The target is a DUF4065 domain-containing protein from Actinomycetes.

Target sequence: MSDHTYRAIDIAKWFVAWADPEDALTNMKLQKLLYYAQGHHLGSNGKPLFSDSLQAWSHGPVVPAVYHEFKRFGAAPIELDDSDDFTWDRIDDDTSFYLGQVWNTYGGFTAARLRNMTHEEAPWLNAWGEGDLRGSTIAVDDMRSFFAPAAQR

Starting binder: METVKQKLIELAIKYGLQEPIPESAVTDEDVRDNARDLKEDHDEMGMSKEDFEEAIKALKEFLK

Here is the predicted structure of the unmutated complex.
């Protein structure tokens, strides 16, 4: 199995393309899905899924480059159009299966619920620092430790 | 004429914090929570100076 470290934007576009129209995917929900996808990948495999850093914002974990890419939609559902460079083969089959499992676990929650969940978890809390450290990078080691399977601790 | 609540909802929608639902469905608590996020995350979200000043002005009035 090859080592696959992606750009967060490619993972983000996978989620946008995967979402059904009835399950409209918004920018802030996408950010939380990216956080959980990265966290569980770190916890289970020890390696990041994507190379981009997550930052602790008041609204929860965010990958800034992805936020700004889709900022033009505001809170409306993100739509990929003909000018987007996404194709399904940018993500290998094993990773696509994994992302599907992330979607099945978290994709049914609202962005607000996902945000509230992250606010109770050590990786965001440690980076946020009671508001004194806003915009700080969420530590990879904190995510690896928090998302590690309990039986392996 | 746009109320301070409407202004805060408009800005929250623009920056991705509030789903575009009817204003009557947005609670005052939602407005306050989203306005706090606008204030705290304004640099990270790249809010324009104009939008940030409008948000702060509207929030001060909303909290009265």
């Amino acid at each position: 199995m090859s080592d696959h470290t992606y750009r967060a934007i490619d993972i983000a576009k996978w989620f946008v393309a995967w979402a059904d129209p009835e399950d409209a995917l918004t920018n802030m929900k996408l950010q939380k899905l990216l956080y959980y996808a990265q966290g569980h990948h770190l916890g289970s495999n020890g390696k990041p899924l994507f190379s981009d850093s997550l930052q602790a914002w008041s609204h929860g974990p965010v990958v800034p480059a992805v936020y700004h890419e889709f900022k033009r939609f505001g809170a409306a559902p993100i739509e990929l159009d003909d000018s987007d460079d996404f194709t399904w083969d940018r993500i290998d089959d094993d990773t696509s299966f994994y992302l599907g499992q992330v979607w099945n676990t978290y994709g049914g929650f609202t962005a607000a619920r996902l945000r509230n969940m992250t606010h109770e978890e050590a990786p965001w809390l440690n980076a946020w620092g009671e508001g004194d450290l806003r915009g700080s990078t969420i530590a990879v080691d904190d995510m690896r430790s928090f998302f590690a399977p309990a039986a392996q601790r | 004429m746009e109320t301070v609540k409407q202004k805060l909802i408009e800005l929250a929608i623009k920056y991705g914090l509030q789903e575009p639902i009817p204003e009557s469905a947005v609670t005052d608590e939602d407005v306050r929570d989203n306005a706090r996020d606008l204030k705290e995350d304004h640099d990270e979200m790249g809010m324009s100076k104009e939008d940030f000043e409008e948000a702060i002005k509207a929030l001060k009035e909303f909290l009265k």

All structures here are computed rather than measured, as is every verdict on whether a mutation strengthens, weakens or maintains binding.

Step 1. What does K14→T + L17→D + D41→V + E44→K do to the starting binder?

Prediction: It is expected to reduce affinity, so the starting design remains the current lead. In that design, binder D41 in helix 2 hydrogen-bonds to the backbone of target S58 and H59, and E44 lies against target W57 and G135. Loop residue L17 rests on target H59, while K14 in helix 1 only grazes the target. The variant cannot be placed reliably. Valine cannot make the aspartate's side-chain hydrogen bonds, a plausible cost, but any of the four mutations could contribute.

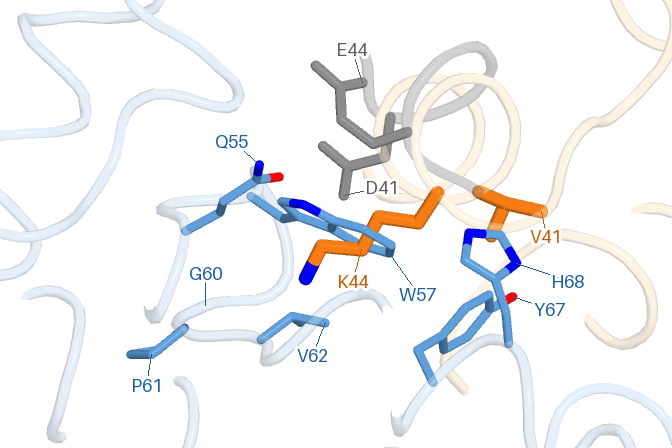
E44→K and D41→V laid onto the earlier pose near target W57, Y67 and H68, with old side chains gray, new ones orange and target residues blue. The close-ups each come from a single predicted structure, whose polar contacts are dashed; the text follows the consensus of the predictions, so the two can differ.

Step 2. How does the binder fare with I13→R in helix 1 + E44→Q in helix 2?

Prediction: It is predicted to bind far better and becomes the current lead. R13 keeps the backbone-to-backbone hydrogen bond with target A75 and now also packs against that residue. Q44 drops a negative charge while still lying on target W57 and bonding through its backbone to target H68. In the binder's loop, E19 gains hydrogen bonds to the backbone of target A111 and A112, and P20 meets target T26. A better-seated loop may explain the gain, though neither mutation can be credited alone.

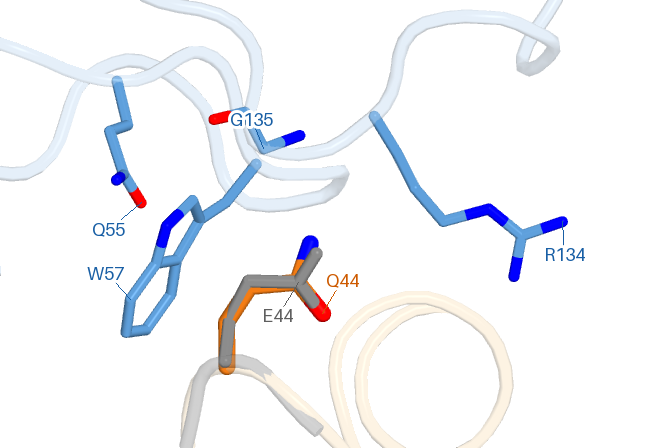
E44→Q beside target Q55, W57, R134 and G135.

Step 3. What follows from E19→Q + Q44→F?

Prediction: A large drop in affinity is expected, and the current lead stays. No dependable pose emerges. Glutamine removes the charge from a loop side chain that bonds to the backbone of target A111 and A112, and backbone NH groups are good partners for a carboxylate. Phenylalanine puts a bulky ring where Q44 met target W57. Either change could be responsible.

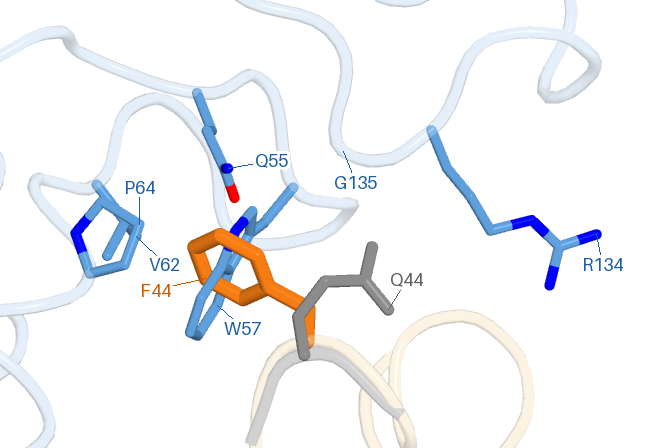
Q44→F laid onto the earlier pose, near target Q55, W57, V62 and R134.

Step 4. What is the effect of L17→M, in the loop after helix 1?

Prediction: This variant is predicted to bind far worse and is set aside. In the current lead, L17 nestles against target M28 and H59; with methionine, the binder has no clear placement. Both side chains are hydrophobic, so the inference is that shape matters here, with branched leucine fitting where a longer, more flexible chain does not.

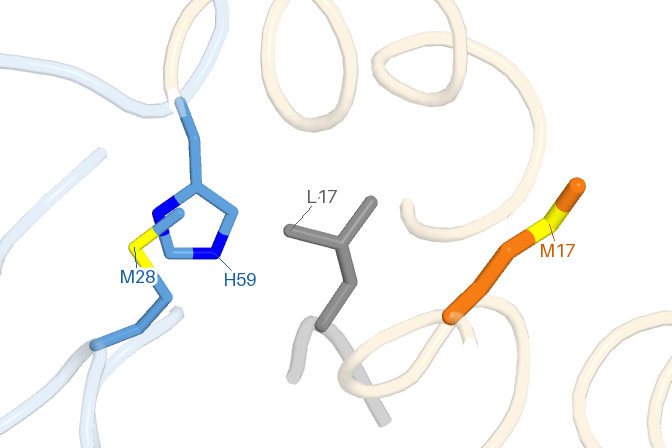
L17→M superimposed on the earlier pose, with target M28 and H59.

Step 5. And D41→E, in helix 2?

Prediction: The mutation is expected to reduce affinity sharply and is not kept. D41 sits against target W57 and S58 while bonding to the backbone of target S58 and H59. Glutamate has the same charge but is one methylene longer, and it yields no trustworthy pose. Main-chain partners have little freedom to move, so the site probably depends on aspartate's exact reach.

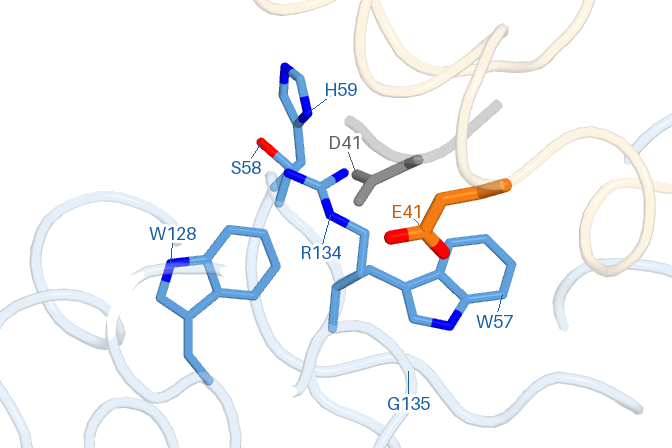
D41→E near target W57, S58, H59 and W128.

Step 6. How does E19→D + M45→D compare with the current lead?

Prediction: It is predicted to bind much worse, and the lead is unchanged. The variant's position on the target is uncertain, leaving only the old contacts as clues. A shorter acid at 19 may fall short of the backbone of target A111 and A112. M45, in helix 2, lies against the aromatic rings of target W57 and Y67, where a small charged group would be costly to bury. The two effects cannot be separated.

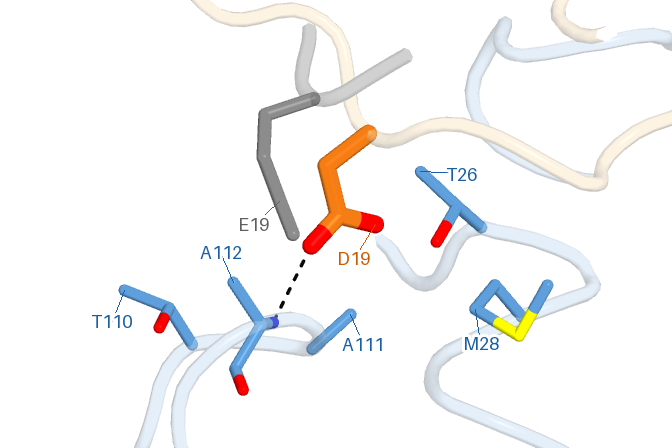
E19→D with target T26, M28, T110, A111 and A112.

Step 7. What happens with L17→S + R36→T + D37→Y + D41→L?

Prediction: Affinity is expected to fall steeply, so the set is dropped. In helix 2 of the current lead, D37 forms a salt bridge with target R115 and a hydrogen bond with target S58. Tyrosine gives up that charge, leucine cannot make D41's hydrogen bonds, and serine offers little of L17's hydrophobic surface. Removing binder R36 might ease repulsion from nearby target R115, but any benefit is hidden in a variant with no reliable pose.

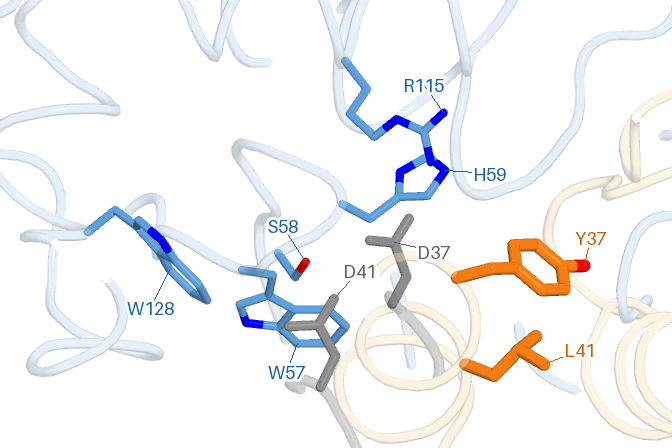
D37→Y and D41→L laid onto the earlier pose, beside target W57, S58, H59 and R115.

Step 8. What does G46→D do, in the loop after helix 2?

Prediction: It is expected to enhance affinity, and the variant becomes the current lead. Glycine offers only a backbone hydrogen bond to target K71. Aspartate keeps that bond and adds a side chain that rests against target H68. A negative charge may also suit the neighbourhood of a lysine, although no salt bridge is seen.

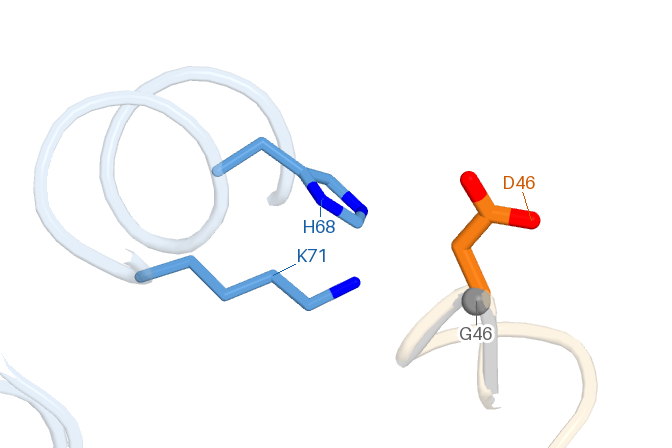
G46→D next to target H68 and K71.

Step 9. How does the binder respond to P20→L?

Prediction: It is predicted to bind far worse, so proline stays. This loop residue touches target A24 and T26 in the current lead, whereas the leucine variant finds no convincing pose. Proline is compact and restricts the backbone, so it may both fit this spot and hold neighbouring E19 in position.

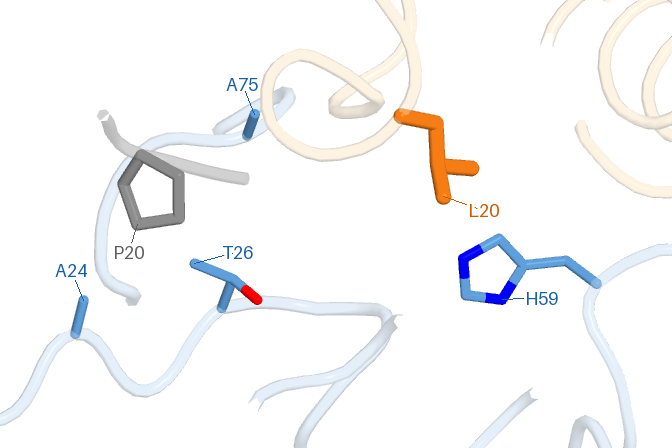
P20→L superimposed on the earlier pose, near target A24, T26, H59 and A75.

Step 10. What about I56→V, in helix 3?

Prediction: Affinity is expected to stay about the same, and the mutation is not carried forward. Neither side chain makes a lasting contact with the target. Elsewhere, binder E19 gains packing against target A111, while Q44 loses its contact with target G135. Trimming one carbon away from the interface appears to matter little.

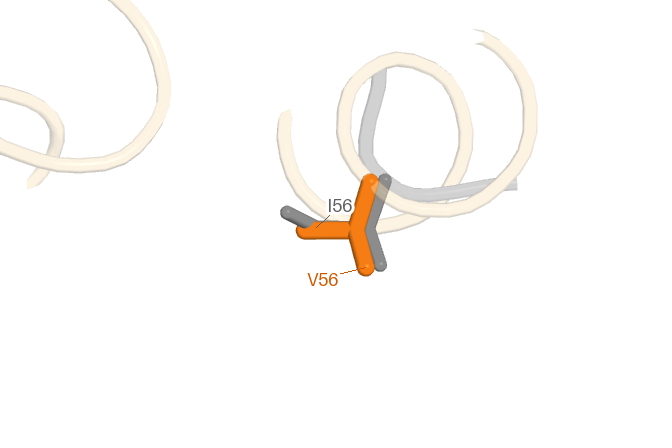
I56→V, with no target residue close enough to be drawn.

Step 11. What comes of A25→E + D33→T + A55→V + L63→N?

Prediction: The combination is predicted to bind better, and all four mutations pass into the current lead. Position 33, in helix 2, only brushes target R115 before and after. Loop position 25 and helix 3 positions 55 and 63 have no consistent contact with the target. The contacts do not explain this gain, and no single mutation can claim it.

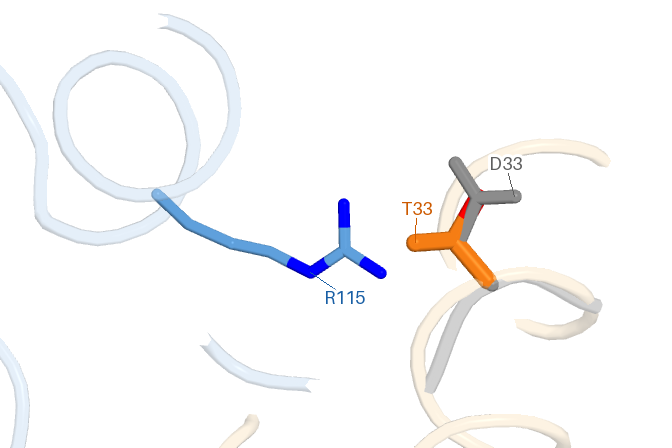
D33→T beside target R115.

Step 12. How does Q44→P, in helix 2, turn out?

Prediction: It is expected to reduce affinity, and glutamine is retained. Proline preserves both the packing on target W57 and the backbone hydrogen bond to target H68, but binder E19 no longer packs against target A112. Proline lacks a backbone NH and tends to strain helices, so a subtle shift of the binder is one possible cause.

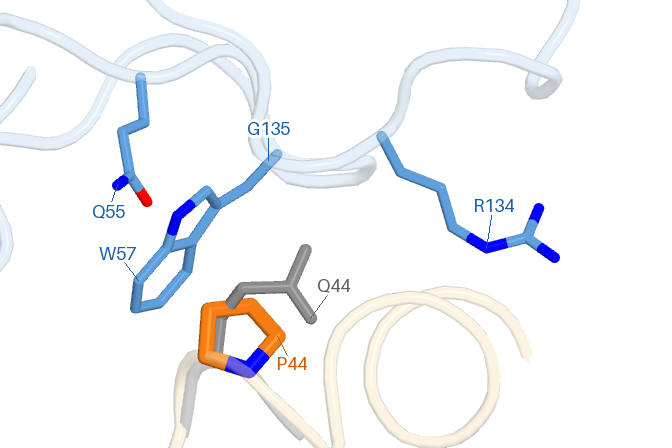
Q44→P among target Q55, W57, R134 and G135.

Step 13. What is the result of R13→V + Y15→F + G16→Q + D37→A?

Prediction: This design is predicted to bind far worse and does not replace the current lead. In helix 1, V13 loses the backbone hydrogen bond with target A75, and F15 loses the tyrosine's backbone bond to target Y67 and its packing on target K71. A37 still touches target S58 and H59, but without the hydrogen bond to S58 or the salt bridge to target R115. Binder E19 also lets go of target A112, and P20 of target T26.

There are new contacts too. Where glycine hardly met the target, loop residue Q16 hydrogen-bonds with target T26, N27, M28, G74 and A76, and binder D30 now pairs with target R115. These additions apparently fail to make up for the interactions lost.

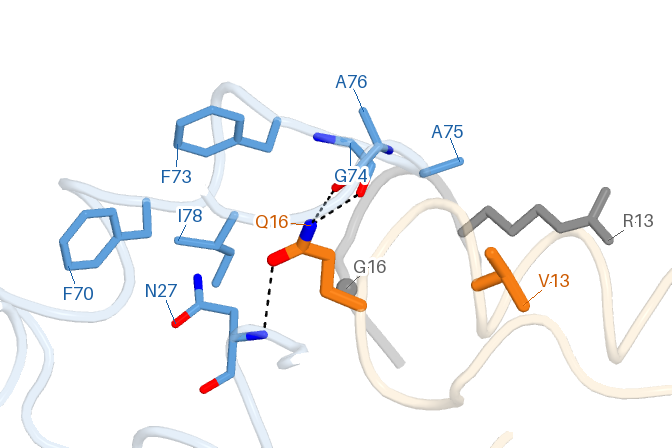
G16→Q and R13→V near target N27, G74, A75 and A76.

Step 14. Where does R13→D + K14→T + D41→A + M45→H leave the binder?

Prediction: A large loss of affinity is expected, and none of the mutations is kept. The complex cannot be modelled with confidence. Alanine removes the carboxylate that bonds to the backbone of target S58 and H59, histidine brings a polar ring to target W57 and Y67, and D13 reverses the charge beside target A75. K14 had only marginal contacts. The result fits the sensitivity of position 41 in step 5 without singling it out.

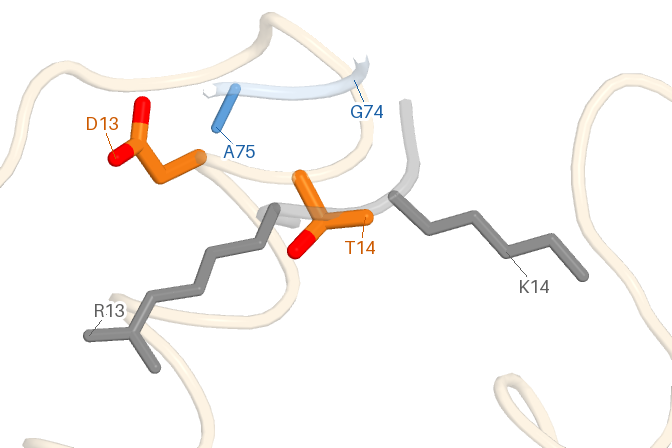
R13→D and K14→T with target G74 and A75.

Step 15. What does E19→K + M45→V bring?

Prediction: The variant is predicted to bind much worse, so the current lead stands. No reliable pose is found. Lysine's side chain cannot accept hydrogen bonds from the backbone of target A111 and A112. Valine is shorter than methionine and less suited to a helix, and may not span target W57 and Y67. Either or both could account for the loss.

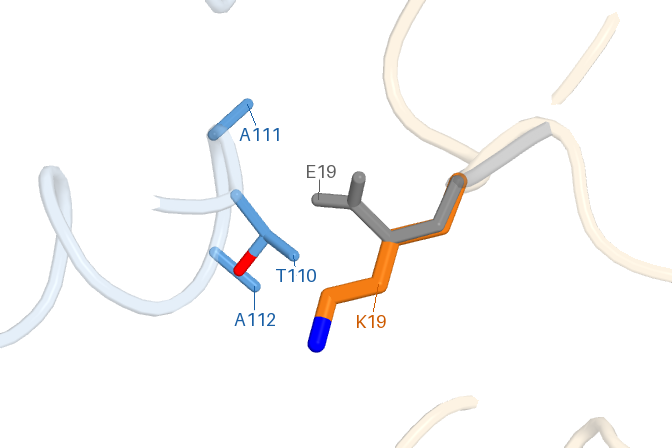
E19→K laid onto the earlier pose, beside target T110, A111 and A112.

Step 16. How does R13→V + G16→Y fare?

Prediction: It is expected to reduce affinity greatly and is discarded. In the current lead, R13 lies on target A75, and G16 lightly touches target M28, G74 and A75. The variant has no well-defined pose. A tyrosine ring may crowd that space or disfavor a turn that glycine allows. However, both substitutions tried at 16 come with R13→V, so the blame cannot be assigned.

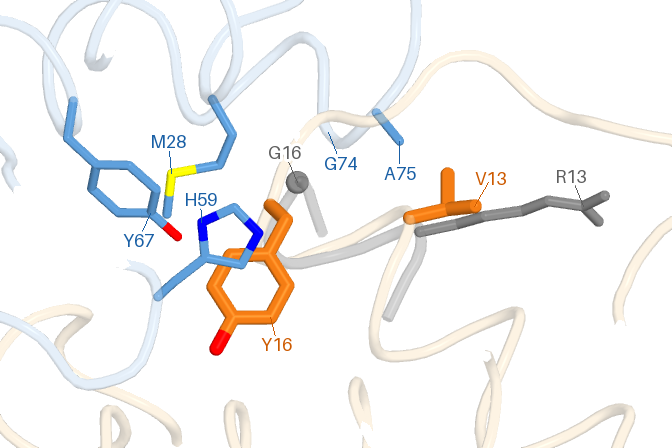
G16→Y and R13→V superimposed on the earlier pose, near target M28, Y67, G74 and A75.

Step 17. What is the effect of E2→L + T33→I + R36→E + A58→L?

Prediction: The variant is predicted to bind about as well as the current lead, which is kept. Position 2, near the N-terminus, and position 58, in helix 3, make no stable target contact. In helix 2, I33 skims target R115 as threonine did, and E36 forms no lasting pair with that arginine despite its opposite charge. Binder E19 adds packing against target A111, with no evident benefit.

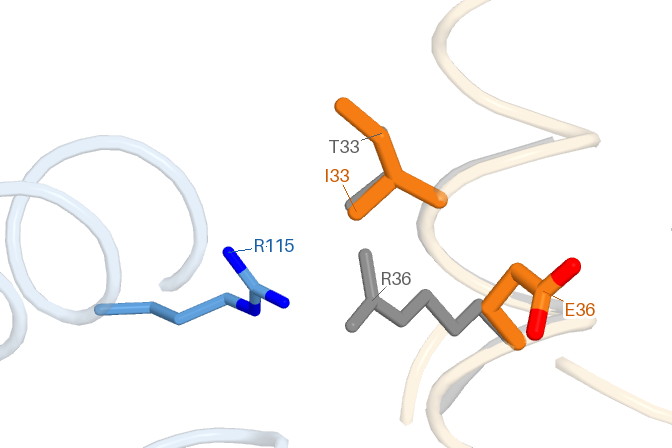
T33→I and R36→E near target R115.

The best design overall is the one from step 11, carrying I13→R + A25→E + D33→T + E44→Q + G46→D + A55→V + L63→N. It is predicted to bind far better than the starting binder, and its interface is modelled with confidence.

Final sequence: METVKQKLIELARKYGLQEPIPESEVTDEDVRTNARDLKEDHDQMDMSKEDFEEVIKALKEFNK

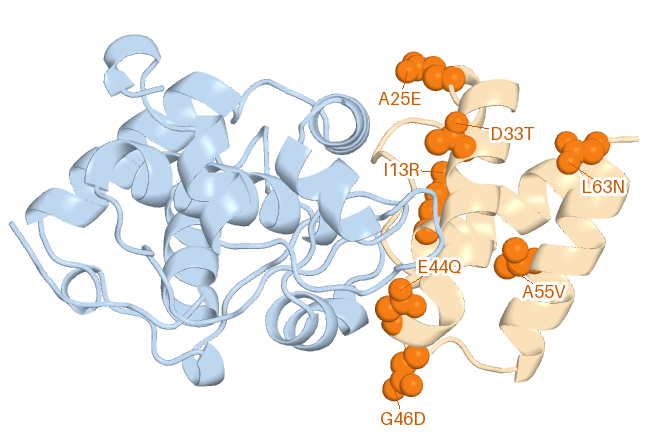
The whole final complex, with the target pale blue, the binder pale orange and the side chains that differ from the start as orange spheres.

For this target, the predictions favor a binder whose helix 2 presents acids to the target's W57–S58–H59 loop and nearby arginines. Binder D41 bonds to that loop's backbone, and even glutamate is a poor substitute. D37 pairs with target R115 and E40 with target R134, although D37 is changed only in combinations and E40 is untested. Further along, the favored design sets a neutral Q44 on target W57, a flexible, hydrophobic M45 against target W57 and Y67, and aspartate rather than glycine at 46, near target H68 and K71.

The other part of the interface comes from helix 1 and the following loop. Binder R13 and Y15 make backbone hydrogen bonds to target A75 and Y67, respectively. Single mutations support a branched leucine at 17, against target M28 and H59, and a rigid proline at 20, against target T26. Glutamate at 19 reaches the backbone of target A111 and A112; every replacement is predicted to bind far worse, though always alongside another mutation.

The predictions argue against changing the size or charge of D41, replacing L17 or P20, or putting proline at 44, and they suggest caution with G16, E19, D37 and M45. Positions with little or no target contact are generally more forgiving, whereas at the closely fitted ones even a conservative swap can carry a large predicted cost.